# Sequence changes in a minibinder against a putative glycosyltransferase

The target was a putative glycosyltransferase from Thermotogales.

Target sequence: MAYVELINAEKALKIGLPALVRITMVKELEGEYKSNVVDIDLARRILFLSIPSYKGRFIPIPKGVRMTVNLFDRSSIYEFDTVSLGVIKRDNIYVIPVPFPETVRKTERRKFVRIPLYLEGRFYLSDEADAESYAFTTRNISAGGMLMVTKKYLKMGDIIYVDLKLDNELSLNKQKSKIVRQDEQTDEGFMYGVQFLDVPPSLEKALVKFIFQKEIKMKAVK

Starting binder, the first reference: MSYKEIVENMRFIRERYKDSKNYKNAIRLIEGMIDQAEDLLEDAKEYHEEGDEDYSEEIKLLKELIDDLIARRNELKEQLEEEVAEAERRAARQ

The predicted pose of the binder on its target:
Amino acid sequence: MAYVELINAEKALKIGLPALVRITMVKELEGEYKSNVVDIDLARRILFLSIPSYKGRFIPIPKGVRMTVNLFDRSSIYEFDTVSLGVIKRDNIYVIPVPFPETVRKTERRKFVRIPLYLEGRFYLSDEADAESYAFTTRNISAGGMLMVTKKYLKMGDIIYVDLKLDNELSLNKQKSKIVRQDEQTDEGFMYGVQFLDVPPSLEKALVKFIFQKEIKMKAVK
Amino acid sequence: MSYKEIVENMRFIRERYKDSKNYKNAIRLIEGMIDQAEDLLEDAKEYHEEGDEDYSEEIKLLKELIDDLIARRNELKEQLEEEVAEAERRAARQ
Repeated sequence: MAYVELINAEKALKIGLPALVRITMVKELEGEYKSNVVDIDLARRILFLSIPSYKGRFIPIPKGVRMTVNLFDRSSIYEFDTVSLGVIKRDNIYVIPVPFPETVRKTERRKFVRIPLYLEGRFYLSDEADAESYAFTTRNISAGGMLMVTKKYLKMGDIIYVDLKLDNELSLNKQKSKIVRQDEQTDEGFMYGVQFLDVPPSLEKALVKFIFQKEIKMKAVK
Repeated sequence: MSYKEIVENMRFIRERYKDSKNYKNAIRLIEGMIDQAEDLLEDAKEYHEEGDEDYSEEIKLLKELIDDLIARRNELKEQLEEEVAEAERRAARQ
């Protein structure tokens, strides 16, 4: 569960942060658009955004259009409401300046984003070579865990070892994991939240990249 | 704004930060531009396959831009690693 904190904008804003610009007040422009922080003028309290894009088109947001800006930093999302000052050319670079307030709303990200994904896998109750395997399917996955469904009854705190193919180049192989949540039973079986344990840094990086690529495709649809 | 104008704009942004010693900011910005350019390339290829208009020039410009941005990002990453290593050596001598 995320909660909101107000923090000093000067401590939150950095050149290069990925941005999402949300417009709800102008029907022709309604939506969320991908942008980036190109530059910052702290003295005038102006953030310079790249020209947003959506589906191969650039969206020069007219002067006066109100928007909500979300900036994504490693563990946090910084949000503020603002208004477009129109497209300008600054040092031979086209940007959209937007004023920003003294404080921004900070939300703690989950350490890892979760996406809906239906994959089939197997798990074992021990790391021994002759351990019995049990089938499961996922309902969502992140770099740190998954929501899985299985016909095998499990208890909170149980340790399992997970085989799961994510794509042709990325798989979990006997990945040590822990049952950390038990949700309502479904027609297809018991539903558990699963946390991956002792994930090597290289595997964590690969999982983060895989999830991020899937998430970008899902958000770009709108 | 045309694809050509967007490509030129991204090259000017890259050039503005070519001598920046704030390597983390520059890397972050370059990576954001790569991501945006790759989305544009995917869309341009899709429109080209639809056949209503020829997007060959746009695809070529975007591929060249992406290659240039990746090369710059890698160069900046090497410079950052070199600077960190030098700082560690100075600290070890103290």

All structures and outcomes were computed predictions rather than measurements.

## I13V

I13V shortened a side chain on the binder's first helix that touched target V38 and I93. With I13V installed, the design was predicted to be an inferior binder and was set aside. The mutant could not be placed reliably on the target; the missing methyl group may have supported hydrophobic packing.

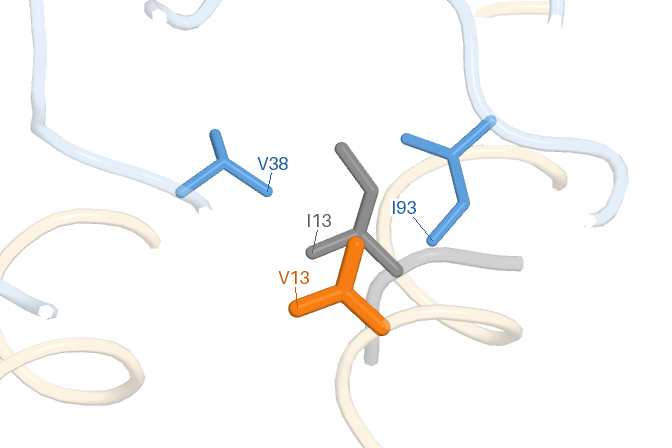
I13V, with the old side chain gray, the new one orange, and target V38 and I93 blue. These views use one predicted model apiece and draw its polar contacts as dashes; the description keeps to bonds found in a majority of the models.

## L29M+E31R

Both changes lay on the binder's second helix, where L29 touched target G16 and V38 while E31 had no consistent partner. In this mutant, the predicted interaction was weakened, and the reference stood. No dependable binding geometry emerged, and neither change could be blamed individually.

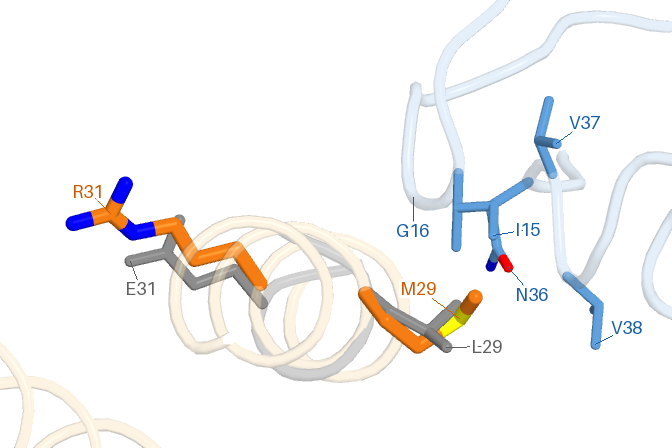
L29M+E31R near target G16, N36 and V38.

## R28H+L29M

Here L29M accompanied replacement of its neighbour R28, which touched target K14, G16 and L17 and hydrogen-bonded to the target I15 backbone. The pair left the modelled hold looser and was dropped. Placement was again uncertain. The shared L29M was a plausible cause, although it was never tested alone.

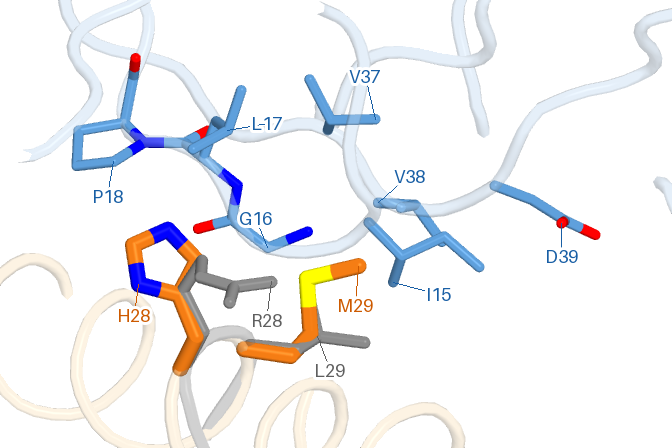
R28H+L29M, overlaid on the reference pose, near target I15, G16, L17 and V38.

## Y47L+D52E

Binder Y47, on the second helix, hydrogen-bonded to the backbone of target K55, whereas binder loop residue D52 made no persistent contact. With both changes installed, the design was predicted to be a superior binder and became the reference.

Neither new residue consistently reached the target. Elsewhere, binder M10 and Q36 gained contact with target F58, while binder M1, I13 and R28 lost contact with target Y94, V38 and L17, respectively. These shifts did not clearly explain the improvement.

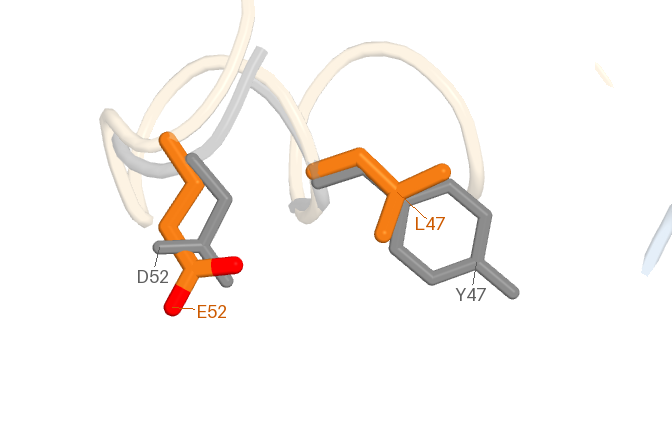
Y47L+D52E, with the previous binder overlaid on the new pose.

## N9R

Binder N9, on the first helix, rested against target Y94 and hydrogen-bonded to its backbone. In the N9R mutant, the predicted interaction was greatly weakened, so N9 stayed. The complex was poorly defined; arginine was probably too long to reproduce the short amide's bond to that strand.

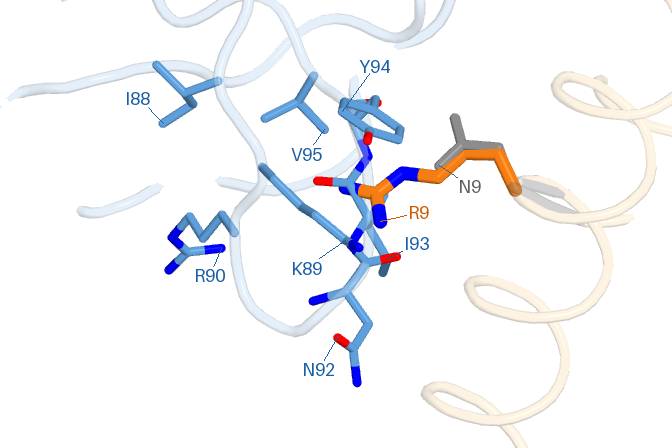
N9R, overlaid on the reference pose, near target N92, I93 and Y94.

## L29F

L29F introduced an aromatic ring where the binder's leucine met target G16 and V38. It left the computed hold far looser and was discarded. New contacts could not be assigned, but the rigid ring may have been too bulky to fit against these strand residues.

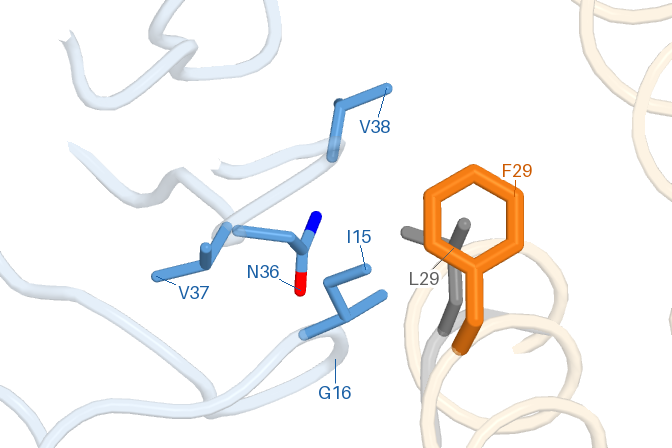
L29F, overlaid on the reference pose, beside target G16 and V38.

## N25H

Binder N25, on the second helix, lay against target loop residue I15. With N25H installed, the design was expected to be an inferior binder, and the reference was retained. The mutant's placement was unreliable, leaving the cause open, though the larger imidazole may have crowded the loop.

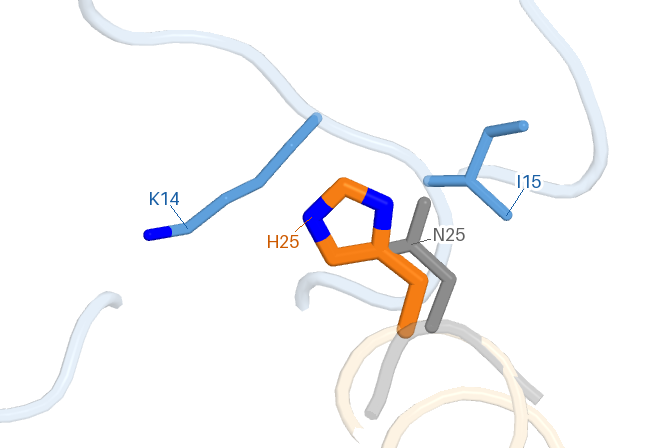
N25H beside target K14 and I15.

## N9L+R28L

Leucines replaced binder N9 and R28, which hydrogen-bonded to the backbones of target Y94 and I15, respectively. In this mutant, the modelled interaction was severely weakened, and neither change was kept. No trustworthy arrangement was obtained. Leucine side chains cannot form either bond, a likely cost that could not be apportioned between the sites.

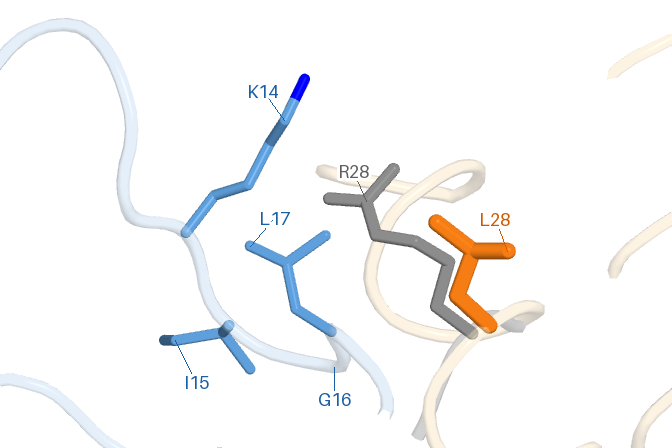
R28L, overlaid on the reference pose, near target K14, I15 and G16.

## L29Y+D39E

On the binder's second helix, L29 contacted target G16 and V38, and D39 formed a salt bridge with target K34. L29Y+D39E left the predicted hold far looser and was rejected. The geometry was unresolved. Because glutamate preserved the charge and L29F alone had fared similarly, tyrosine was the likelier cause.

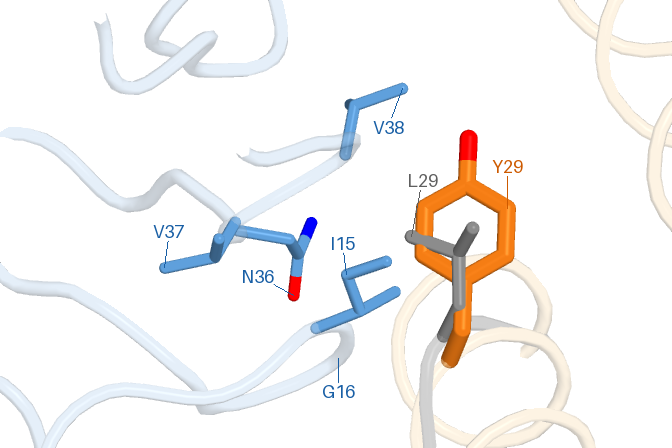
L29Y, overlaid on the reference pose, beside target G16 and V38.

## R16M

Binder R16, on the first helix, formed a salt bridge with target D39 and touched target I93, but sat near the target's positively charged R90. With R16M installed, the design was predicted to be a superior binder and became the reference.

Methionine lay against target V38 and I93, while binder R28 regained target L17 and moved clear of the charge on target K14. Hydrophobic packing and reduced repulsion apparently outweighed the lost salt bridge.

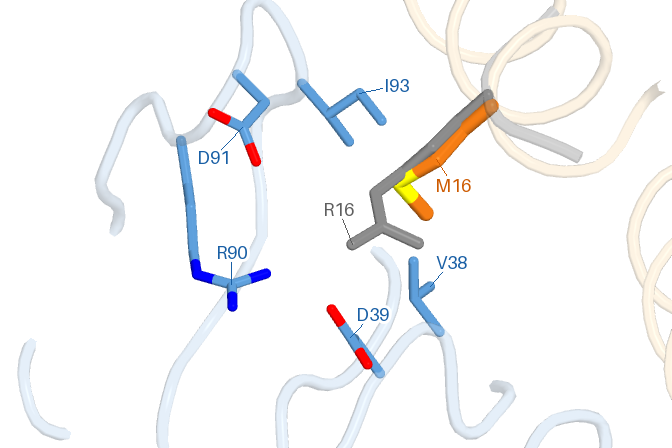
R16M among target V38, D39, R90 and I93.

## D43K

Binder D43, on the second helix, only grazed target loop residues K55 and G56. In the D43K mutant, the predicted interaction was greatly strengthened, and the change was carried forward. Lysine settled against target G56, suggesting that its longer side chain reached a surface that aspartate could scarcely cover.

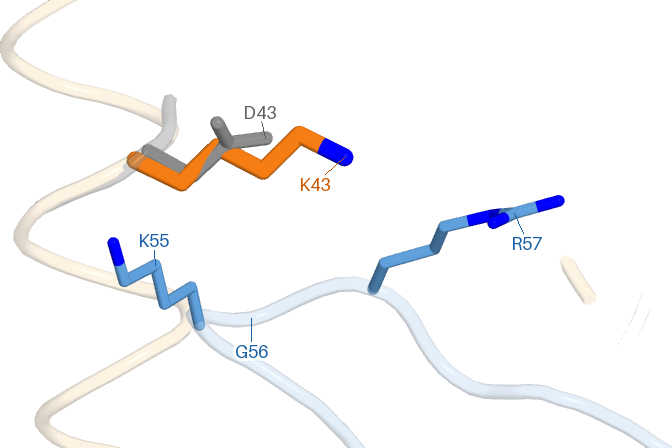
D43K beside target K55, G56 and R57.

## G32S

Binder G32, on the second helix, made marginal contact with target strand residue N36. G32S left the modelled hold looser, so glycine remained. Serine touched and hydrogen-bonded to target N36, but binder R28 lost its bond to the target I15 backbone. Even a small side chain may have disturbed the seating of the helix.

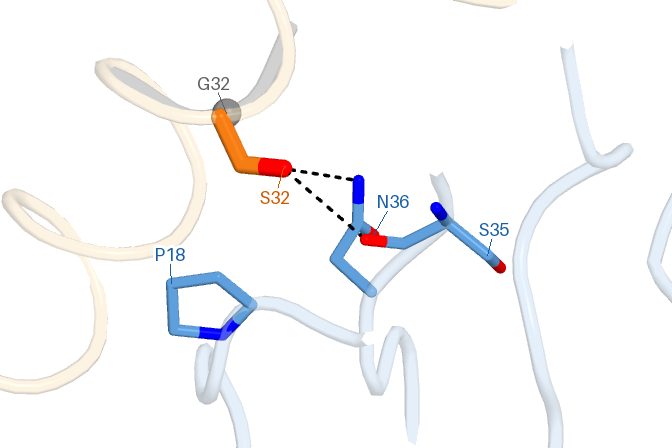
G32S near target P18, S35 and N36.

## L40A

Binder L40, also on the second helix, contacted target G56 and F58. With L40A installed, the design was expected to be a superior binder and became the reference.

Alanine retained only the contact with target F58. Binder M1 gained a backbone-to-backbone hydrogen bond with that residue and contact with target Y94, and binder Y3 hydrogen-bonded to the target G56 backbone. Removing bulk perhaps let the binder's N-terminus settle closer.

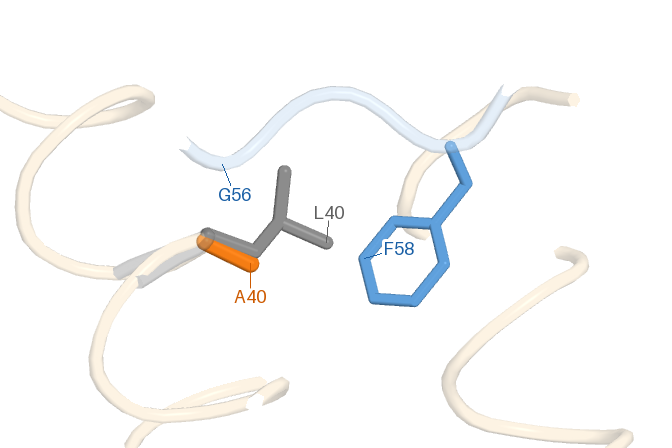
L40A beside target G56 and F58, with the previous binder overlaid on the new pose.

## M1L+R73L

Binder M1 touched target I51, P60 and Y94 besides bonding to target F58; R73, on the binder's third helix, had no lasting contact. In this mutant, the predicted interaction was roughly preserved, and the reference was unchanged.

Binder L1 kept only target I51, L73 remained unengaged, and binder L47 lost a contact it had acquired with target R57. These losses appeared tolerable.

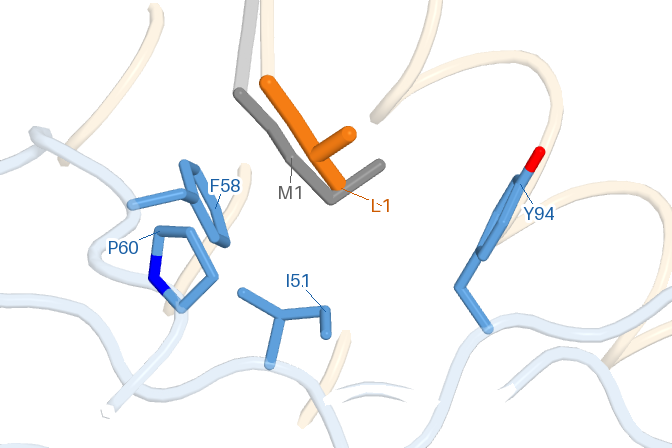
M1L near target I51, F58, P60 and Y94.

## K43E

K43E reversed the charge of a binder residue touching target G56 and the positively charged R57. It left the computed hold about as it was, and lysine was retained.

Glutamate kept both contacts and formed a salt bridge with target R57, which binder L47 no longer touched. Since opposite charges performed alike, the earlier gain over aspartate probably reflected length more than charge.

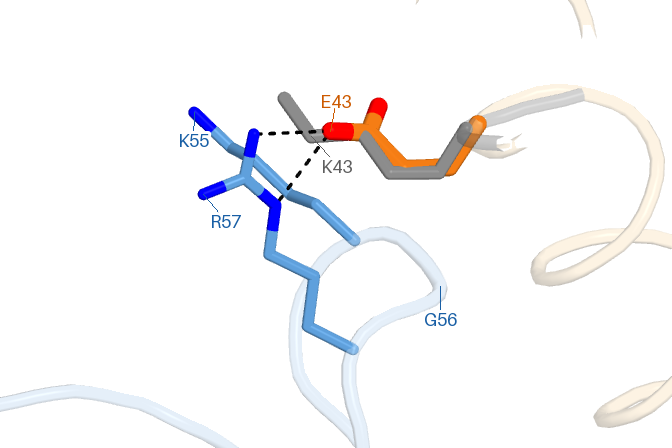
K43E beside target K55, G56 and R57.

## Y3F+Q36N

Binder Y3, on the first helix, hydrogen-bonded to the target G56 backbone. Binder Q36, on the second, bonded to target N36 and S53 and the backbones of target K34 and I51. Both touched target F58. With Y3F+Q36N installed, the design was predicted to be a far inferior binder and was discarded.

The binder shifted: its F3 made no consistent contact, its N36 met target L17 instead, and its I6 and A40 lost target I51 and F58, respectively. Removing the hydroxyl, shortening the amide side chain, or both probably undid the bonds that positioned it.

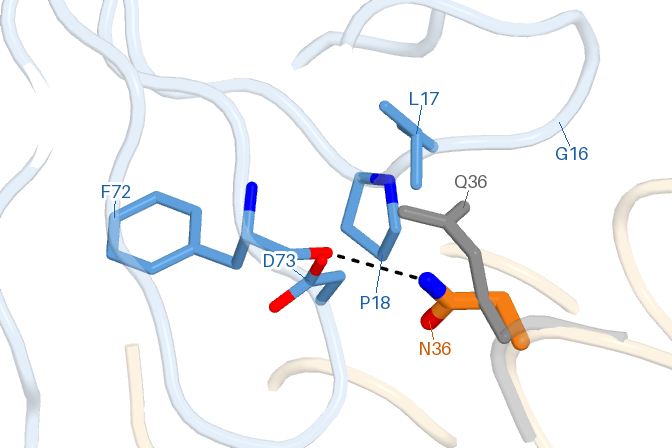
Q36N near target G16, L17 and P18, with the previous binder overlaid on the new pose.

## R16M+L40A+D43K+Y47L+D52E

The best design combined these five changes and was predicted to bind far better than the start, with a confidently modelled interface.

Final sequence: MSYKEIVENMRFIREMYKDSKNYKNAIRLIEGMIDQAEDALEKAKELHEEGEEDYSEEIKLLKELIDDLIARRNELKEQLEEEVAEAERRAARQ

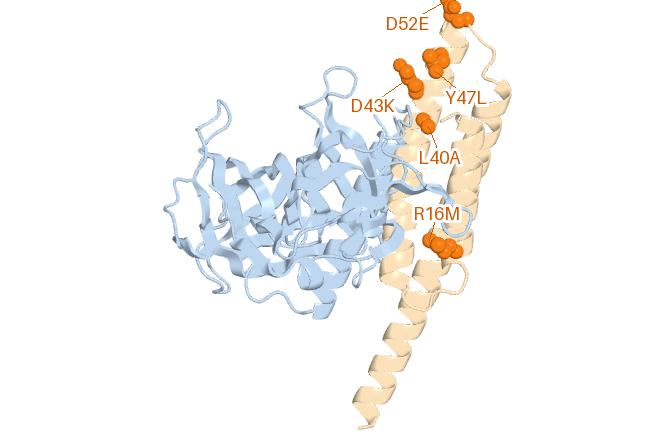
The final complex, with the target pale blue, the binder pale orange, and side chains differing from the start as orange spheres.

The predictions favored two binder helices combining hydrogen bonds to the target backbone with closely fitted hydrophobic contacts. Binder Y3, N9, Y17, R28 and Q36 supplied such bonds, although only N9 was changed alone. Binder F12, I13 and M16 covered target I93, with methionine preferred to arginine at position 16. Binder I6, M10 and a small residue at 40 met target F58, while binder D35 and D39 paired with target K34. Binder position 43 favored a side chain longer than aspartate, of either charge. Y47L and D52E were supported only as a pair.

The predictions disfavored arginine at binder position 9, valine at 13, histidine at 25, serine in place of glycine at 32, and Y3F+Q36N together. They favored keeping leucine at 29, where every mutant carrying a replacement fared worse, especially those with an aromatic ring.